# Fitting a minibinder to a cyanobacterial RNA-binding protein

A surface that mixes oily and charged side chains poses a chemical problem: a binder must cover the oily ones without stranding charges away from water. Here that surface belongs to an RNA-binding protein from Cyanophyceae, possibly a single domain of it, and the binder has 81 residues. All structures and outcomes below are computed, and none is measured.

Target: MKSQLSSGKEWLEQLLTLMGVAAEVKTEGFETVTADSDFNWLSISVNDLTETQKQQLIGNKGESIDAIQYLTNTILNLDADPEVQSSFIVELDGYRVQRNQELATLTQDAIAQVQSTGEEVAIPGLSSAERKQIHSLLESTAGLSSESRGQEPNRQLVILPQ

Starting binder: NEKKKKLYKKVRKEFDKLMEKIEKKKNSEKAKKVEALAKLLKKVIDKVYIIIDDGEDDDDIIEAFKALLKILKLIPKFSKQ

Predicted starting complex, target first:
């Protein structure tokens, strides 16, 4: 096995090629944690992508790029020992950076609203991965909890006291 | 457990649809690219099936099948390219 980052790059490029999309994957982003490799960034180069291809790869509310990211992580860790697991982030055209900023704003606004009113707040329009991300963040936030309610496509994350 | 079986059946159904399309157009250049992807996806489906049989963490298995389903549905959209 070479590096997990190199293996992730190769796998993702093969997937894209087989889907009929010729794009180079750049391996930017260095770990800041020396004991564990927390996140490996795989950035899909936009140089050879049309706007239609970008939108299809990202998908509605990021559903396509989230699926690609999850599959990348699943495949590369499926053959690895549990103690050498790696986490990959698949980026395209700044989507992850921008979406993370949007999610942070939505989350902070919802937290502030719950804290000021004592009433629960629902955040619509989140993917399953985004709901899990915010739910995990809230587990470290004192006095608040969250749960998912409803059914797709109208399933919401609800932030509530306790 | 029923949720995992239901998702597996959906993934299998979409995979079978893909294989039918490949067999009907196996002499085209796009079919060759799709066939190679199908072989990789079959490898993933087989490995996720082993995880189901072991009865491990349901959330990870569910997310793996959802990702597989979305990828299988994306292939027809790019084949128009």
């Amino acid at each position: 096995m070479k590096s997990q980052l190199s293996s992730g790059k190769e796998w993702l490029e093969q997937l894209l090629t087989l889907m009929g999309v010729a794009a180079e994957v750049k391996t930017e982003g260095f770990e800041t944690v020396t004991a564990d490799s927390d996140f490996n960034w795989l950035s899909i180069s936009v140089n050879d992508l049309t706007e239609t291809q970008k939108q299809q790869l990202i998908g509605n509310k990021g559903e396509s790029i989230d699926a690609i990211q999850y599959l990348t992580n699943t495949i590369l860790n499926l053959d690895a020992d549990p103690e050498v697991q790696s986490s990959f982030i698949v980026e395209l055209d700044g989507y992850r950076v921008q979406r993370n900023q949007e999610l942070a704003t939505l989350t902070q606004d919802a937290i502030a609203q719950v804290q000021s009113t004592g009433e629960e707040v629902a955040i619509p329009g989140l993917s399953s991965a985004e709901r899990k991300q915010i739910h995990s963040l809230l587990e470290s936030t004192a006095g608040l909890s969250s749960e998912s309610r409803g059914q797709e496509p109208n399933r919401q994350l609800v932030i509530l006291p306790q | 457990n029923e949720k995992k079986k239901k998702l597996y059946k959906k993934v299998r159904k979409e995979f079978d649809k893909l294989m039918e399309k490949i067999e009907k157009k196996k002499n085209s250049e796009k079919a060759k690219k799709v066939e190679a992807l199908a072989k990789l996806l079959k490898k993933v489906i087989d490995k996720v099936y082993i995880i189901i049989d072991d009865g491990e963490d349901d959330d990870d298995i569910i997310e793996a099948f959802k990702a597989l389903l979305k990828i299988l549905k994306l292939i027809p959209k790019f084949s128009k390219q």

Each round changes the parent, meaning the best design up to that point. The starting binder cannot be placed reliably on the target, so its contacts are unknown.

## Round 1: Ile62 to Val

Would shortening Ile62 to Val, in the binder's third helix, compromise its hold? Probably not: predicted binding stays about the same. The placement remains uncertain, and the parent stays.

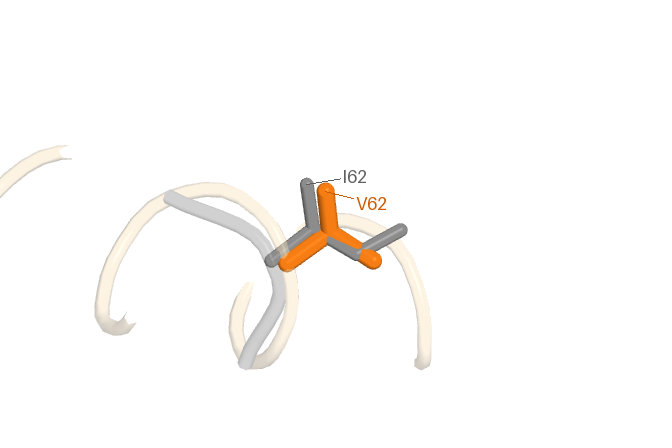
Ile62 to Val, with the old binder overlaid on the new pose and no target residue near enough to draw; close-ups show old side chains in gray, new ones in orange and target residues in blue. In every panel, a dashed line is a polar contact in that particular model; the text counts only contacts that most of the models share.

## Round 2: Leu37 to Glu, Phe78 to Tyr

Does a binder with Glu for Leu37 in helix 2 and Tyr for Phe78 in helix 3 outperform the parent? No, it is predicted to underperform and is dropped. Both changes add polarity, but no reliable structure shows whether that is the cause.

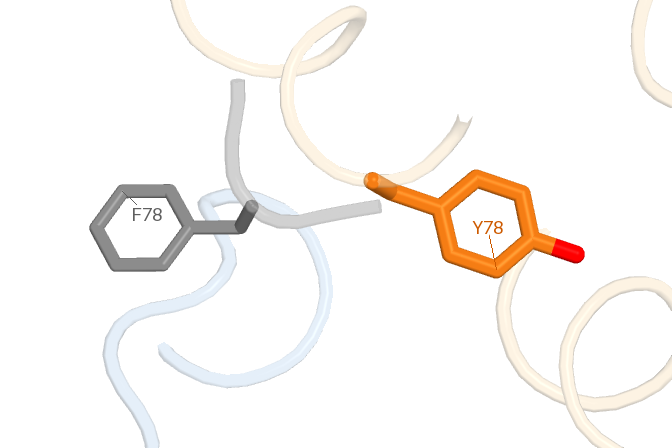
Phe78 to Tyr, old binder overlaid on the new pose, with no target residue within drawing range.

## Round 3: Lys47 to Met, Glu63 to Thr

Does the binder gain or lose affinity when Met replaces Lys47 in helix 2 and Thr replaces Glu63 in helix 3? It loses predicted affinity, so the parent stands. Two charges disappear, with no dependable contacts to explain the result.

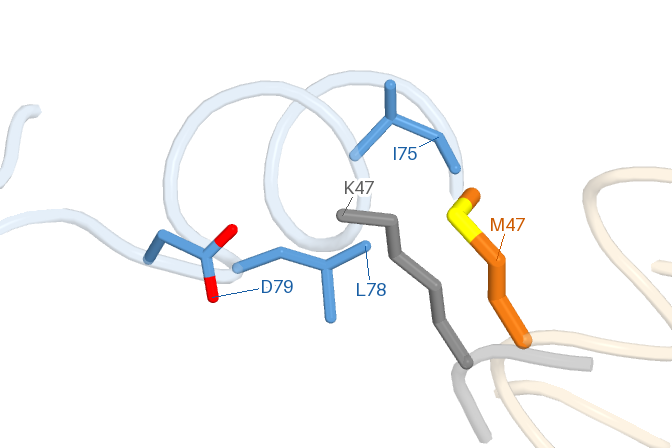
Lys47 to Met, with the target's Ile75, Leu78 and Asp79.

## Round 4: Leu74 to His

If helix 3 carried His in place of Leu74, would binding get stronger? No, it is expected to weaken, and His is discarded. The pose is still unsettled, though a polar ring may be a poor substitute for a hydrocarbon chain here.

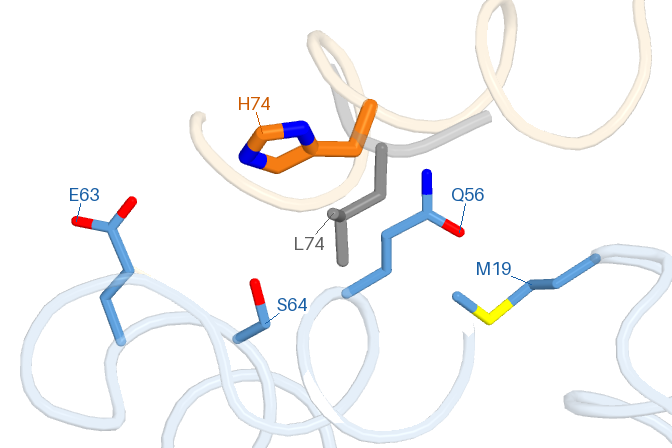
Leu74 to His, with the target's Met19, Gln56, Glu63 and Ser64.

## Round 5: Leu37 to Trp, Ile71 to His

Would rings in both helices, Trp for Leu37 and His for Ile71, loosen the binder's grip? Yes, the prediction is weaker and the pair is dropped. Bulk or polarity could be responsible, but the placement is too doubtful to say.

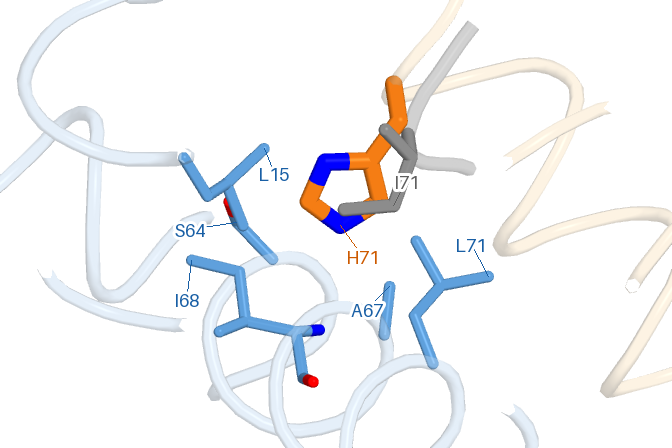
Ile71 to His, with the target's Leu15, Ala67, Ile68 and Leu71.

## Round 6: Lys47 to Phe, Ala64 to Val, Ile71 to Gln

Does the binder beat its parent with Phe for Lys47 and, in helix 3, Val for Ala64 and Gln for Ile71? No, modelled binding is poorer, and none is kept. Without a trustworthy pose, the cause stays open.

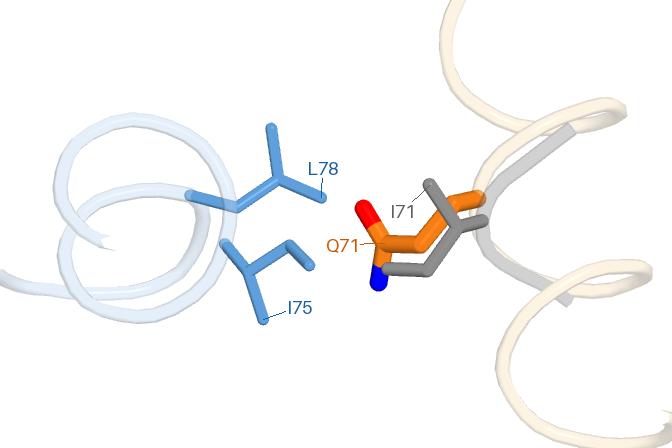
Ile71 to Gln, old binder overlaid on the new pose, with the target's Ile75 and Leu78.

## Round 7: Leu74 to Asn, Phe78 to Leu

Is affinity gained or lost when helix 3 takes Asn for Leu74 and Leu for Phe78? Predicted affinity falls, leaving the parent in place. No clear pose emerges. Asn echoes the polar His of round 4, although the lost ring at 78 may also matter.

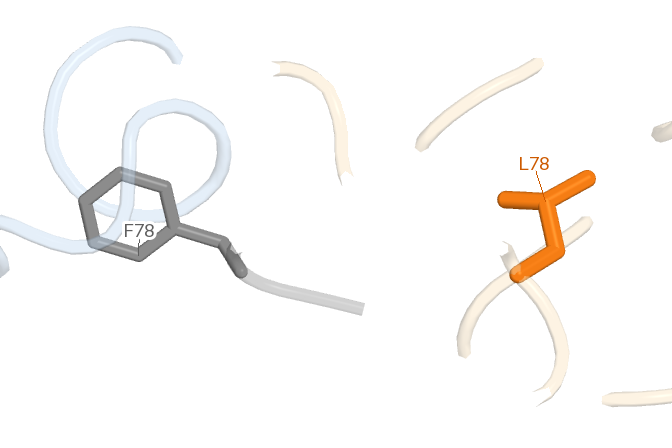
Phe78 to Leu, old binder overlaid on the new pose, with no target residue close enough to show.

## Round 8: Lys3 to Tyr, Leu74 to Met

Would Tyr for Lys3 in helix 1, together with Met for Leu74, strengthen binding? Yes, it is predicted to, and this becomes the parent.

The binder now has a credible pose. Met74 rests against the target's Met19, Leu57 and Ser64, while Tyr3 finds no consistent partner. A flexible, nonpolar Met plausibly molds itself to this patch, but neither change is tested alone.

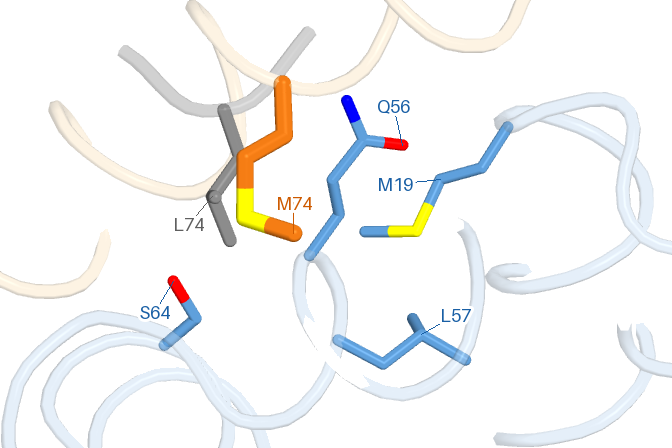
Leu74 to Met, with the target's Met19, Gln56, Leu57 and Ser64.

## Round 9: Leu41 to Pro, Ile71 to Ala, Met74 to Ala

The binder's Leu41, in helix 2, grazes the target's Leu71. Ile71 meets the target's Met19, Ala67, Ile68 and Leu71, and Met74 covers the patch just described. Would Pro at 41 and Ala at 71 and 74 compromise the hold?

Yes, severely in the prediction, so the parent stays. The defined pose is lost. Alanines probably leave hollows in the interface, and proline may distort the helix.

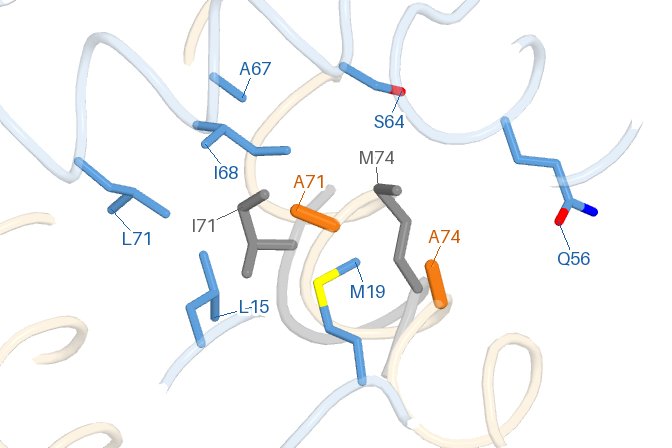
Ile71 to Ala and Met74 to Ala, with target residues including Met19, Ala67, Ile68 and Leu71.

## Round 10: Ile71 to Val

Does trimming Ile71 to Val, against those same target residues, outperform the parent? It does in the model, and Val is carried forward.

Val71 keeps the target's Ala67, Ile68 and Leu71, but contact with Met19 lapses, as does a backbone hydrogen bond from the binder's Asp60 to the target's Tyr70. These losses do not explain the gain. Perhaps a smaller side chain that is still branched and nonpolar sits more comfortably.

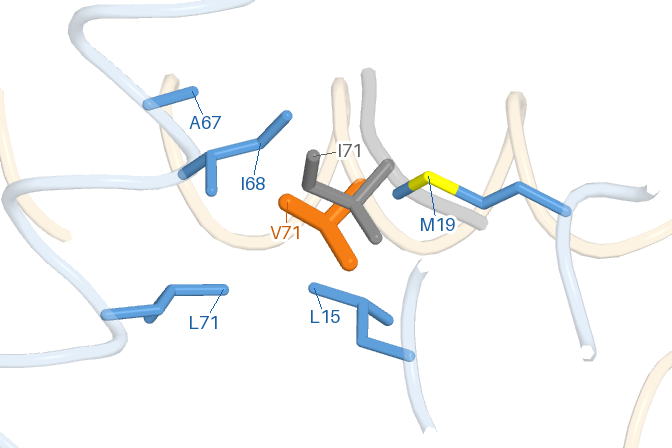
Ile71 to Val, with the target's Leu15, Met19, Ala67, Ile68 and Leu71.

## Round 11: Lys43 to Tyr, Ala67 to Lys, Leu68 to Val

In helix 2, Lys43 lies against the target's Leu78 and forms a salt bridge with its Asp79. In helix 3, Ala67 touches the target's Ala67, Tyr70 and Leu71, and Leu68 also meets that leucine. Does affinity rise or fall with Tyr43, Lys67 and Val68?

Predicted affinity falls sharply, and all are dropped. The pose becomes unreliable. A long, charged lysine may not fit where alanine sat, though losing the salt bridge or shortening Leu68 could contribute.

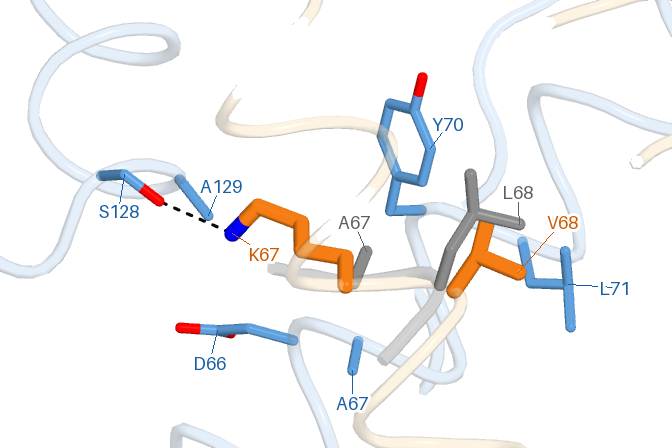
Ala67 to Lys and Leu68 to Val, with the target's Asp66, Ala67, Tyr70 and Leu71.

## Round 12: Lys33 to Glu, Ala67 to Ser

Lys33, in helix 2, only brushes the target's Leu18, while the binder's Ala67 sits against the target's Ala67, Tyr70 and Leu71. Would Glu33 and Ser67 strengthen binding? Yes, computed binding improves, and both join the parent.

Glu33 still skims Leu18. Ser67 keeps the target's Ala67 and Tyr70 but leaves Leu71, and the binder's Lys66 loses a salt bridge to the target's Glu152. Serine seems small enough to fit, but the contacts offer no clear reason for the gain.

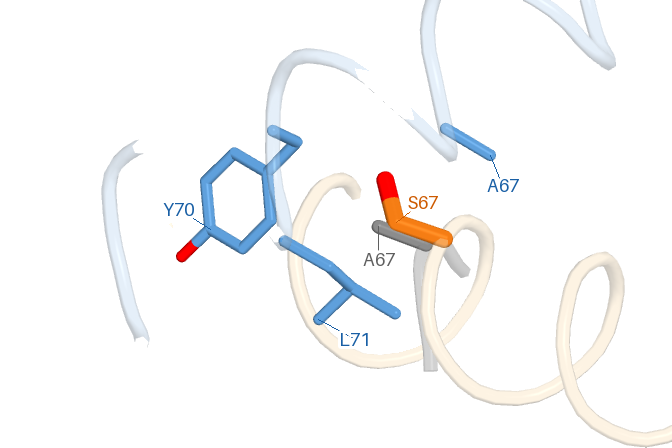
Ala67 to Ser, with the target's Ala67, Tyr70 and Leu71.

## Round 13: Asp59 to Ser, Glu63 to Phe

In helix 3, Asp59 forms salt bridges with the target's Arg131 and Arg155 but sits near the like-charged Glu152. The binder's Glu63 leans on the target's Tyr70. Would Ser59 and Phe63 undermine the hold?

No, the predicted hold tightens, and both are kept. Ser59 only lightly touches those charged residues, Phe63 lies against the target's Asp66 and Tyr70, and the binder's Leu41 settles onto the target's Leu71. Less repulsion and better aromatic contact may together outweigh the lost salt bridges.

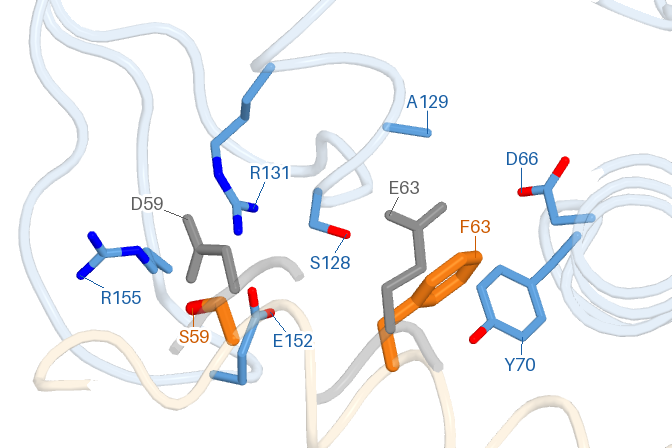
Asp59 to Ser and Glu63 to Phe, with the target's Asp66, Tyr70, Arg131, Glu152 and Arg155.

## Round 14: Leu41 to Phe, Lys47 to Glu, Ala64 to Ile

The binder's Leu41 contacts the target's Leu71, Lys47 grazes its Leu78, and Ala64 touches its Tyr70. Does a variant with Phe41, Glu47 and Ile64 outperform the parent? No, it is predicted to bind far worse and is discarded.

Phe41 moves to the target's Ile75, Ile64 reaches Thr74 as well as Tyr70, and Glu47 lands near the negative Asp79. Elsewhere, the binder's Val71 swaps a regained contact with Met19 for Leu15, Ser67 meets Leu71, and Lys43 pairs with Asp79. Repulsion and a bulk-driven shift in fit are both plausible causes.

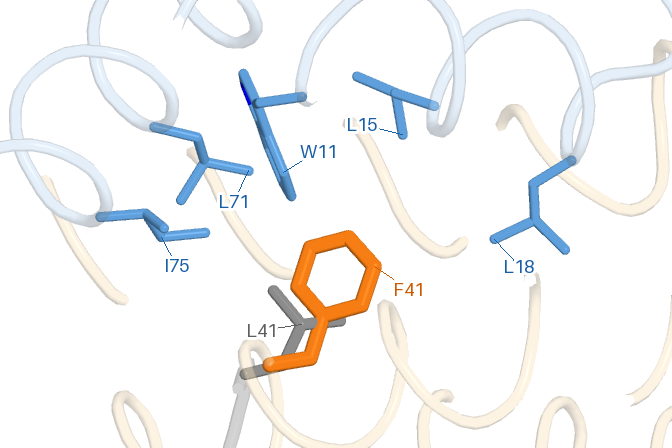
Leu41 to Phe, with the target's Trp11, Leu15, Leu18, Leu71 and Ile75.

## Round 15: Val34 to Leu, Lys47 to Arg, Ile62 to Val

Val34, in helix 2, touches the target's Leu18, Lys47 just reaches its Leu78, and Ile62 has no regular partner. Do Leu34, Arg47 and Val62 gain or lose affinity? Together they gain predicted affinity, giving a new parent.

Leu34 stays on Leu18. Arg47 lies along Leu78 and hydrogen-bonds to its backbone, Val62 meets the target's Glu152, and the binder's Ser59 gains a hydrogen bond to Arg131. Arginine's reach and hydrogen-bond donors may suit this loop edge, but the credit cannot be divided.

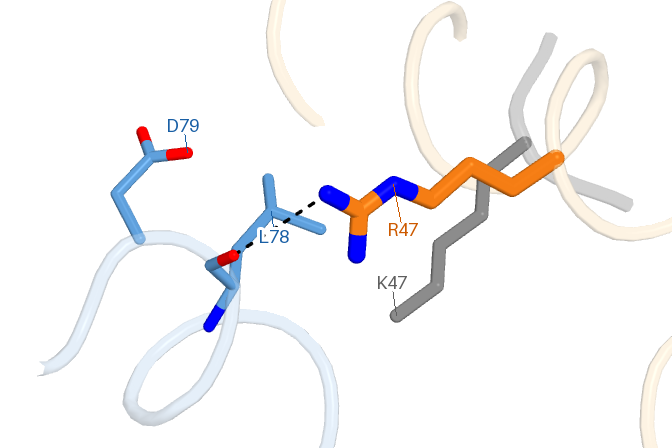
Lys47 to Arg, with the target's Leu78 and Asp79.

## Round 16: Ser67 to Val

Ser67 nestles against the target's Ala67 and Tyr70. Would Val here make binding stronger? No, it is predicted to weaken greatly, and Ser stays. This single change erases the reliable pose. Since Ala and Ser both fit, while Val and the Lys-containing variant fare badly, space is probably the limit.

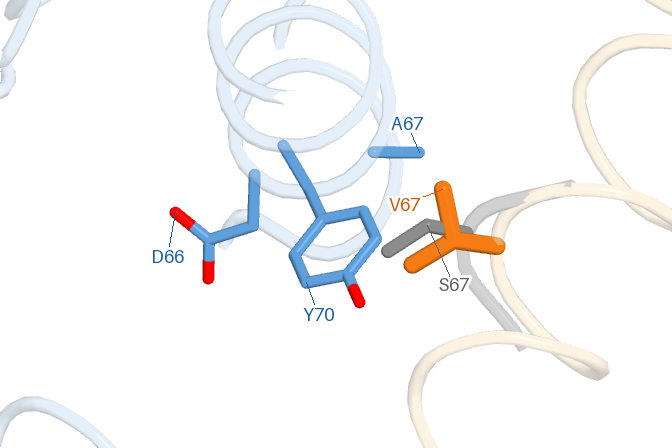
Ser67 to Val, with the target's Asp66, Ala67 and Tyr70.

## What this target wants

The best design is the parent from round 15, with a confidently modelled interface and far better predicted binding than the start.

Final binder: NEYKKKLYKKVRKEFDKLMEKIEKKKNSEKAKELEALAKLLKKVIDRVYIIIDDGEDDSDIVFAFKSLLKVLKMIPKFSKQ

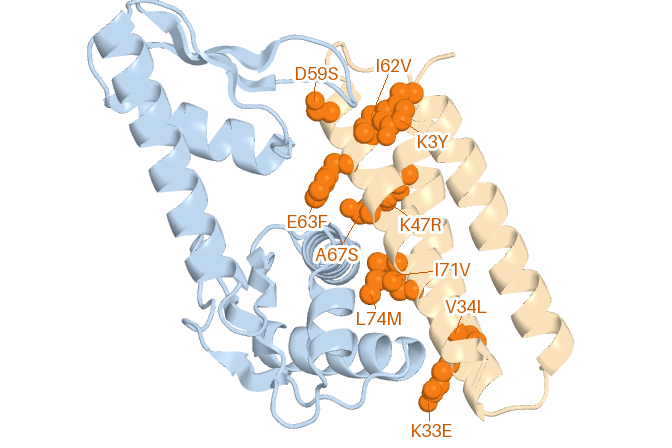
The final complex, with the target pale blue, the binder pale orange and side chains that differ from the start as orange spheres.

The predictions favor a mostly nonpolar face built from helices 2 and 3. At its center, compact Val71 meets the target's Met19, Ala67, Ile68 and Leu71, with flexible Met74 and aromatic Phe78 also on Met19. The binder's leucines at 34, 37, 40, 41 and 68 cover the target's Trp11, Leu15, Leu18, Leu71 and Ile75. Around the target's Tyr70, the models favor Phe at 63 and small residues at 64 and especially 67.

Polar groups suit the rim. The binder's Arg47 hydrogen-bonds to the target's Leu78 backbone, and Ser59 to Arg131 and Glu152. Its Asp57 pairs with the target's Arg155, and Lys70 with Glu63. Tyr3 ends up against the target's Glu152 and Pro153.

The clearest things to avoid, by these predictions, are Val at 67, and probably anything larger, and His at 74. Changes made in groups also caution against polar residues or Ala at 71, Ala or Asn at 74, Pro or Phe at 41, and a negative charge at 47 beside the target's Asp79.